Designing a minibinder for a bacterial F420-dependent oxidoreductase

The target is a TIGR03619 family F420-dependent LLM class oxidoreductase: MKYGIAIRNMGPQSNRATFRACARCAEDAGFDALFVSDHLCIPPDQTEGSGGRYLDVLAALAYLAGMTNRIRIGVSVLVLPYRPAVLTAKQVATIQELSDERMILGVGVGWMKPEFDALGVEVHKRGAATTETLRVLHHLFGNRDAIAYRGKLVKFPAFVFEPHPKRPPIWVGGGSPKALERVVEFGDGWHPMQRAAELKPLVEDLRAQMHAAGKPEPEIVVRRGMKLDDTAAARARLDAEREAGATYFILDLGRYSDEREFSRGAENFMSKVVH

The starting binder has 73 residues: MKKSMAESLFDAQIDGEDGDEGVSEETKAKKEELKAEFRKFYQENKAELDNIEPPYNSKFVDFLMAALKRLEE

Co-folded model of the target and the binder:
Amino acid sequence: MKYGIAIRNMGPQSNRATFRACARCAEDAGFDALFVSDHLCIPPDQTEGSGGRYLDVLAALAYLAGMTNRIRIGVSVLVLPYRPAVLTAKQVATIQELSDERMILGVGVGWMKPEFDALGVEVHKRGAATTETLRVLHHLFGNRDAIAYRGKLVKFPAFVFEPHPKRPPIWVGGGSPKALERVVEFGDGWHPMQRAAELKPLVEDLRAQMHAAGKPEPEIVVRRGMKLDDTAAARARLDAEREAGATYFILDLGRYSDEREFSRGAENFMSKVVH
Amino acid sequence: MKKSMAESLFDAQIDGEDGDEGVSEETKAKKEELKAEFRKFYQENKAELDNIEPPYNSKFVDFLMAALKRLEE
Repeated sequence: MKYGIAIRNMGPQSNRATFRACARCAEDAGFDALFVSDHLCIPPDQTEGSGGRYLDVLAALAYLAGMTNRIRIGVSVLVLPYRPAVLTAKQVATIQELSDERMILGVGVGWMKPEFDALGVEVHKRGAATTETLRVLHHLFGNRDAIAYRGKLVKFPAFVFEPHPKRPPIWVGGGSPKALERVVEFGDGWHPMQRAAELKPLVEDLRAQMHAAGKPEPEIVVRRGMKLDDTAAARARLDAEREAGATYFILDLGRYSDEREFSRGAENFMSKVVH
Repeated sequence: MKKSMAESLFDAQIDGEDGDEGVSEETKAKKEELKAEFRKFYQENKAELDNIEPPYNSKFVDFLMAALKRLEE
């Protein structure tokens, strides 16, 4: 199993010094990957401790590409309908290039209606927009020749698409049948909402569908908070995730107060729970 | 209007990504009932539900999965 950690690109913990210190700690503690989250404009009644402060997720990943050396850098998850598909492809290619191909692209349909409204994007069409952007990503990354694209929502003439790095792994988020269909068609992994107790039969079915489609085994990616004060209980919970079929565990330390609290949690998890 | 991030995500998950086109009035009423039940649950469990962002909060996910199962009945 591989281990990731969420770093807050939101709230007071997203100041330059704390953000940098937590990213370095994740790399030094031996995590396989770090992850940031996507929001833009938060209504005052929905800030949930962030105060509405969010570093833009793709700008933050570009910054992290320049200050990290070995750790993978990802988003859990990018809301694909929020950005034009070609712009997303360009930004992903840039981050993948500048990180030496260390990006991981977790994607989802989103859900926050006020953000959709502010962006002029119809929330009830977010599924179709997500699927179309995944098609555009596969088109631009999958073809070295300039080839026109004609979809239902996006069209463009033959473009030179440079830089042309390897497409990052795509992890499709969500727990719906449509999310699973997107995993089979476009994904390298599934980032479910389901808890370990419900995962195993869904993972077995997904693996069968991937195999029938001639595709590699998918990553099964879970993101969880975890109480670290009882090491035996934490290990048992981690074992339950593994038994359910998880291949990637993303630790979420919640609203840590500073880089010291983050470091204690991150180092405790890797030294005592993982090993 | 006071609506937490958890309540907004719950409503979006109950409604689905395609909206209510073709959904029966009985099902629409069930969705509103489940949303109201979650609002009460949220107020009773606010501190715990606000501790980790909703998609990754285990208490949120457990309630949502149970609600989705009831909606399918």

At the site, the binder's first helix lies against target Trp111, and the following loop meets target Arg126, Lys178 and Arg182. A later loop runs past target Glu48, Arg223 and Arg255, and the third helix reaches target Gln194 and Arg195. All structures and changes in binding here are computed, not measured. Each trial builds on the best design so far, initially the starting binder.

Q: Is the E17D variant predicted to bind more tightly than the starting binder?

A: No; predicted binding is weaker, and Glu17 stays. The shorter Asp keeps this loop residue's salt bridge to target Arg182 and gains contact with Val109 and backbone hydrogen bonds to Arg126 and Gly127. It stops packing against target Arg126 and Lys178, so Glu's extra reach may matter.

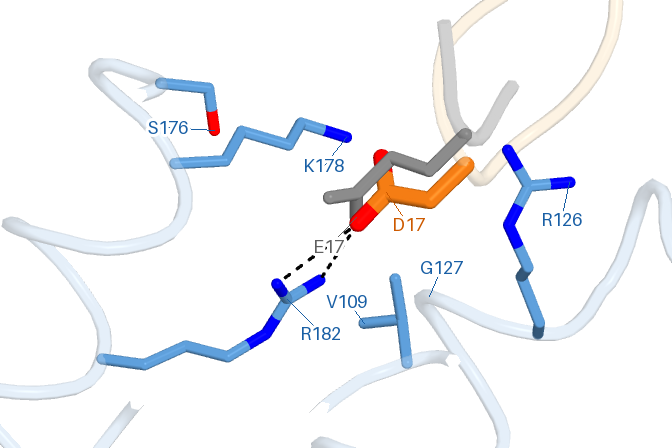
E17D near target Arg126, Lys178 and Arg182, with the old side chain gray, the new one orange and target residues blue. Only one of the repeated predictions is pictured each time, with dashes for its possible hydrogen bonds; some don't hold up in repeat predictions, and the text doesn't count them.

Q: How would you characterise the outcome of L9Y/G19D?

A: Predicted binding is impaired, and neither replacement is kept. In the first helix, Tyr9 retains Leu's contact with target Trp111 and adds Met193, while loop residue Asp19 forms a backbone hydrogen bond with target His124. However, the binder shifts, losing Glu53's salt bridge to target Arg8 and Ser58's packing on target Arg195. That may outweigh the gains.

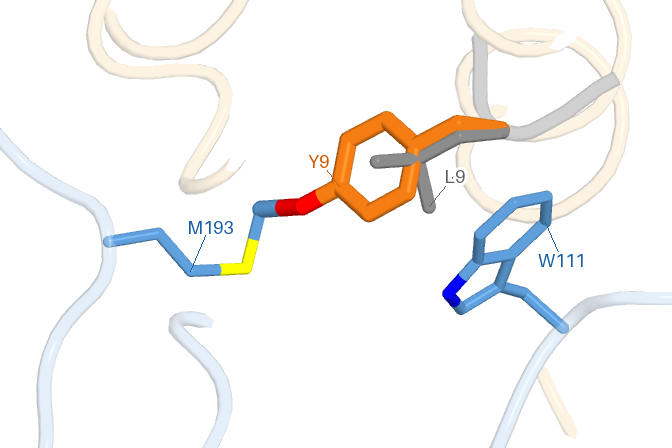
L9Y beside target Trp111 and Met193.

Q: Would I regret ordering K3Q/M5F/A12G/M65V?

A: Probably; predicted binding gets far worse, and the set is dropped. Previously, binder Lys3's backbone bonded to target Asp45, Met5 and Ala12 rested on target Trp111, and Met65 met target Gln194. The variant cannot be placed reliably, so its contacts are unknown. Phe might crowd the interface and Gly might loosen the first helix, but neither is tested alone.

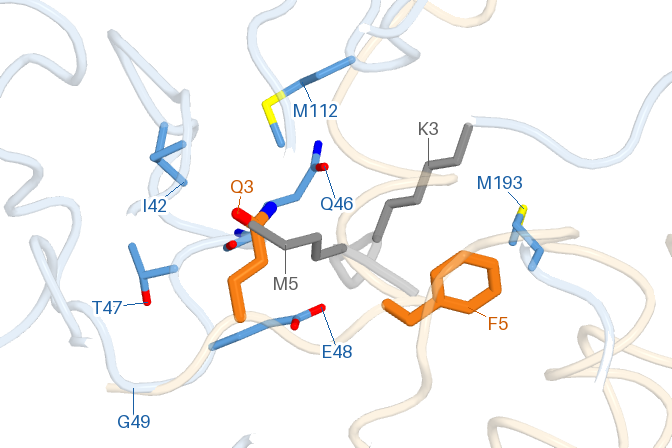
M5F and K3Q laid onto the earlier design's pose, near target Gln46, Glu48 and Met112.

Q: What does K3V/E17L/D18S/Y56F do to predicted affinity?

A: It lowers it sharply, and the starting binder stands. The replacements remove the loop acids, Glu17 and Asp18, that paired with target Arg182 and Lys178, and the Tyr56 hydroxyl that bonded to target Ser76. Losing charge complementarity is a plausible cause, but no trustworthy pose emerges to check it.

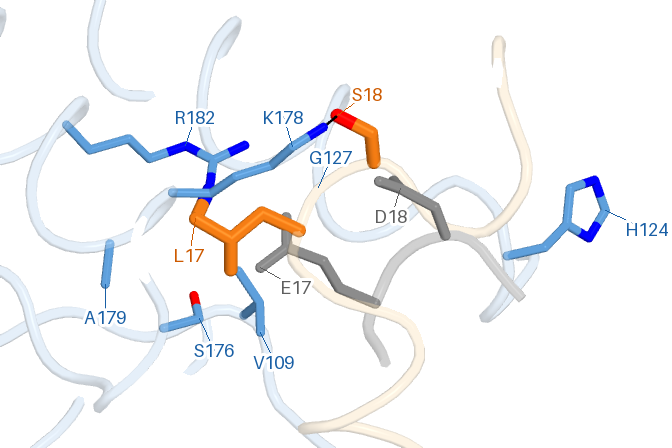
E17L and D18S near target Gly127, Lys178 and Arg182.

Q: What happens to binding if we go with K2H/S8E/G19R/I52D?

A: It is predicted to improve, making this the best design so far. Where Lys2 only brushed target Asp45, His2 hydrogen-bonds to it and packs against Pro43 and Gln46. Binder Glu8 gives up Ser's bond to target Gln46 but extends beyond Trp111 to Met112 and Pro114. Binder Arg19 pairs backbones with target His124, while Asp52, replacing a marginal Ile, finds no lasting partner here. Broader contact may explain the gain, which belongs to the set as a whole.

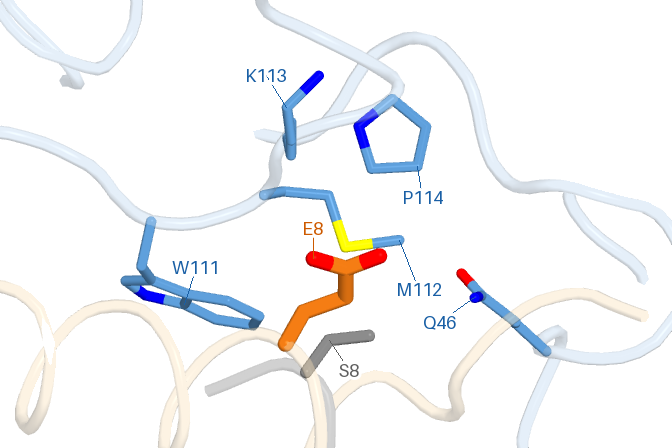
S8E beside target Gln46, Trp111, Met112 and Pro114.

Q: Is the R19F/E53L variant predicted to bind more tightly than the best design so far?

A: No, predicted binding is essentially unchanged, and it is not adopted. Binder Phe19 contacts target His124 just as Arg did, through a backbone bond that needs no particular side chain. Loop residue Glu53, here only grazing target Ser37 and Arg223, becomes a Leu resting on target Glu48, to no evident benefit.

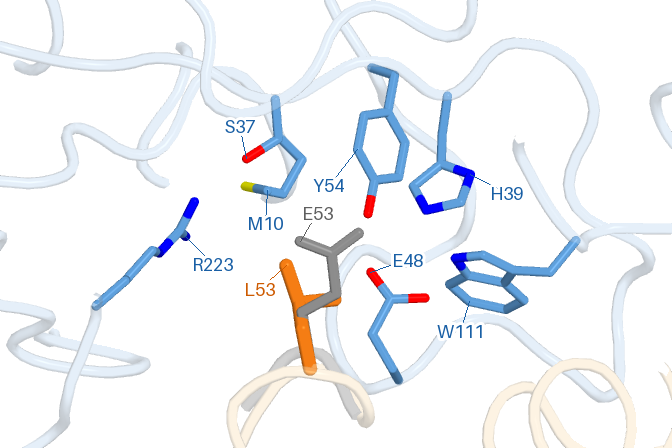
E53L among target Ser37, Glu48 and Arg223.

Q: How would you describe the outcome of P55Q/Y56F?

A: Predicted binding improves, and both loop replacements carry forward. Like Pro, Gln55 only skims target Trp111. Binder Phe56 still packs on target Arg223 but loses Tyr's hydrogen bonds to Ser76. Elsewhere, binder Met5 gains target Ile42, and binder Asn51 bonds to target Arg255. The local contacts do not explain the gain; removing Pro may let the loop settle differently.

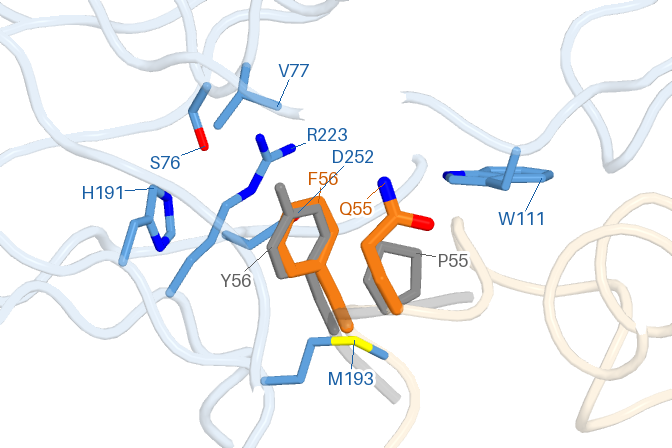
Y56F and P55Q near target Ser76, Trp111 and Arg223.

Q: Is D52N an order I'd regret?

A: Not really; predicted binding is unchanged, and Asp52 stays. This loop residue lies at the fringe of target Glu48 and Gly254, and Asn makes no consistent contact, so the charge seems to matter little in this design.

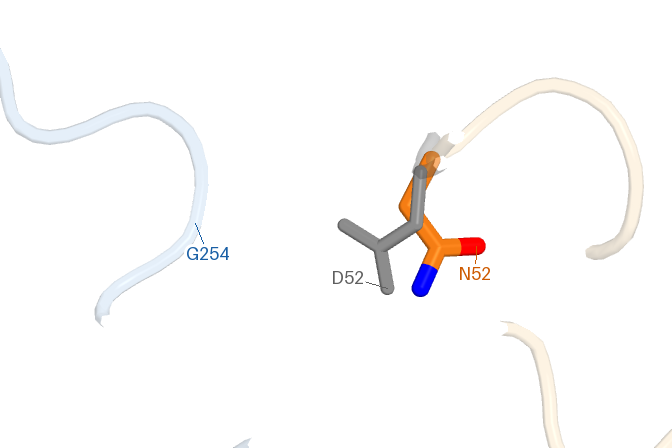
D52N near target Gly254.

Q: What does D50S do to the binder's predicted affinity?

A: It raises it, giving a new best design so far. Binder Asp50 held a negative charge close to target Glu48. Neutral Ser hydrogen-bonds to that Glu instead, and its backbone bonds to target Arg255, which binder Asn51 releases. Turning repulsion into a hydrogen bond is the likely reason, and this replacement acts alone.

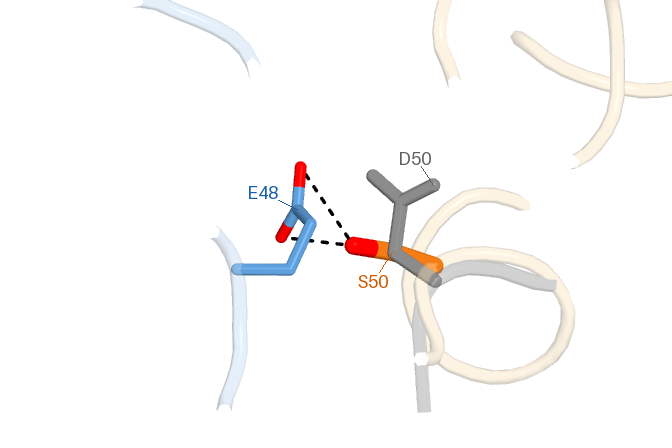
D50S beside target Glu48.

Q: What happens if we go with K3D/E8R?

A: Predicted binding gets weaker, so both are discarded. Binder Arg8 keeps Glu's packing on target Trp111, Met112 and Pro114, and both it and Asp3 gain hydrogen bonds to target Gln46. But binder His2 and Ser4 lose their backbone bonds to Gln46, and binder Glu17 loses one to target Arg126. The new bonds may simply displace better ones.

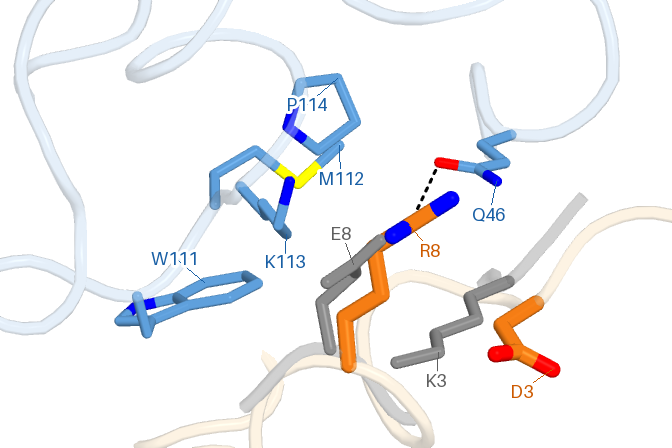
E8R and K3D near target Gln46, Trp111 and Lys113.

Q: Should the H2Q/E8L/R19G/N51G variant bind more tightly than the best design so far?

A: No; it is predicted to bind more weakly and is set aside. Binder Leu8 packs where Glu did, and Gly51 adds a backbone bond to target Glu48. However, Gln2 lacks His's hydrogen bonds to target Asp45 and Gln46, and Gly19 loses the backbone pairing with target His124. These losses could account for the decline.

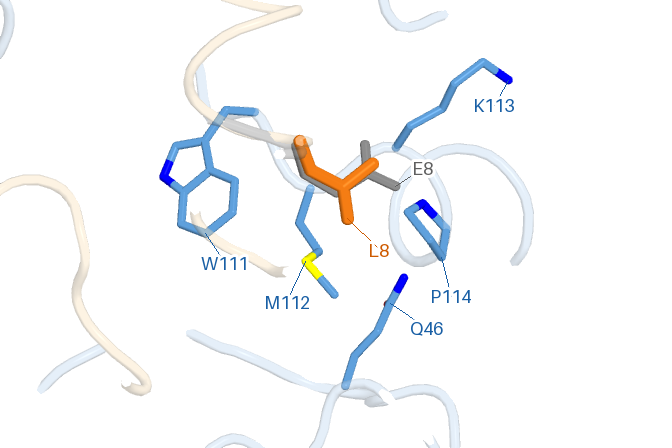
E8L against target Trp111, Met112 and Pro114.

Q: How would you characterise the effect of F56Y?

A: Predicted binding is unchanged, and Phe56 remains. Both rings pack on target His191 and Arg223, and Tyr restores the hydrogen bonds to target Ser76. These may only repay the cost of taking the hydroxyl out of water. This hints that the P55Q/Y56F gain owed more to Gln55, although the background has since changed.

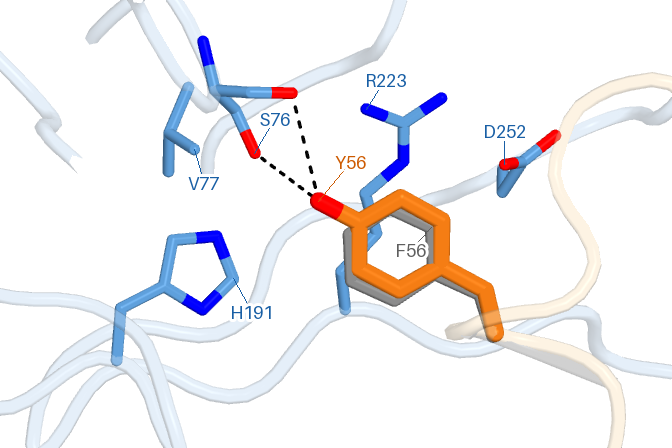
F56Y among target Ser76, His191 and Arg223.

Q: Would I regret ordering K3L/A12F/R19Y/L64Q?

A: Probably; predicted binding is far worse, and none is kept. Binder positions 3 and 64 remain peripheral. Phe12 packs on target Val109, Trp111 and Arg126 but loses Ala's backbone bond to Arg126. Binder Tyr19 loses the backbone bond to target His124, and binder Glu17 and Asp18 lose contact with target Gly127. The bulky ring at 12 may push this loop away, though it is not tested alone.

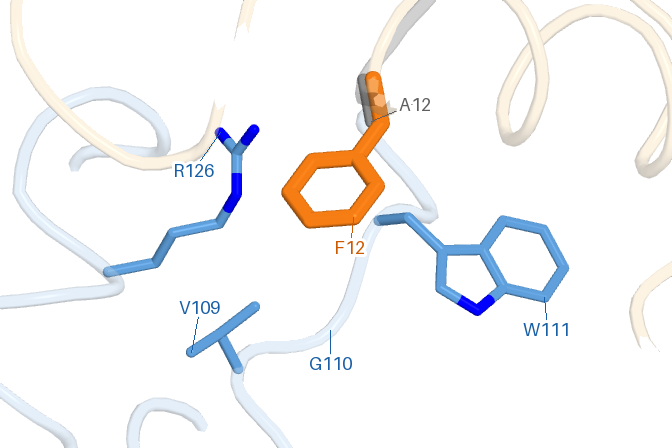
A12F against target Val109, Trp111 and Arg126.

Q: What does G22N/E53Q do to predicted affinity?

A: Nothing meaningful; it holds steady in the model, and neither is adopted. Binder position 22 makes no lasting target contact either way. Binder Glu53, by now engaged with target Ser37 and Arg223, keeps the Ser37 hydrogen bond as Gln but loses the salt bridge, which therefore seems dispensable.

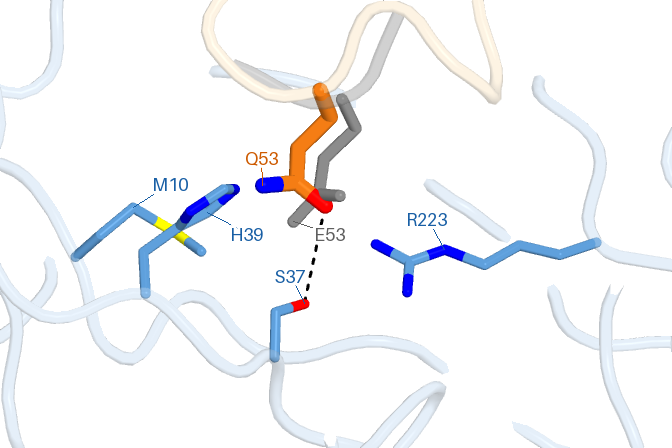
E53Q near target Ser37 and Arg223.

The best design overall carries K2H/S8E/G19R/D50S/I52D/P55Q/Y56F and is predicted to bind far better than the start, with a confidently modelled interface: MHKSMAEELFDAQIDGEDRDEGVSEETKAKKEELKAEFRKFYQENKAELSNDEPQFNSKFVDFLMAALKRLEE

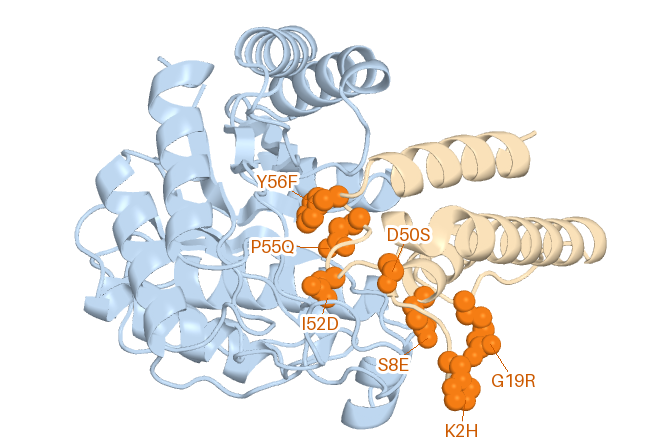
The final complex, with the target pale blue, the binder pale orange and side chains that differ from the start as orange spheres.

The predictions favor a first helix that covers target Trp111 with Met5, Glu8, Leu9 and a small Ala12, preceded by His2 bonding to target Asp45. They favor acids at binder positions 17 and 18, facing target Arg182 and Lys178, with Glu preferred to Asp at 17, and a backbone at 19 that meets target His124. Binder position 50 does better with neutral Ser beside target Glu48, and 56 takes either Phe or Tyr against target His191 and Arg223, with Gln retained at 55. In the third helix, Asp62 pairs with target Arg195 and Met65 rests on target Gln194, while the charges at binder 52 and 53 appear optional.

The clearest thing to avoid is an acid at binder position 50. On the weaker evidence of combined replacements, the predictions also discourage large rings at 5, 9 and 12, and removing the acids at 17 and 18.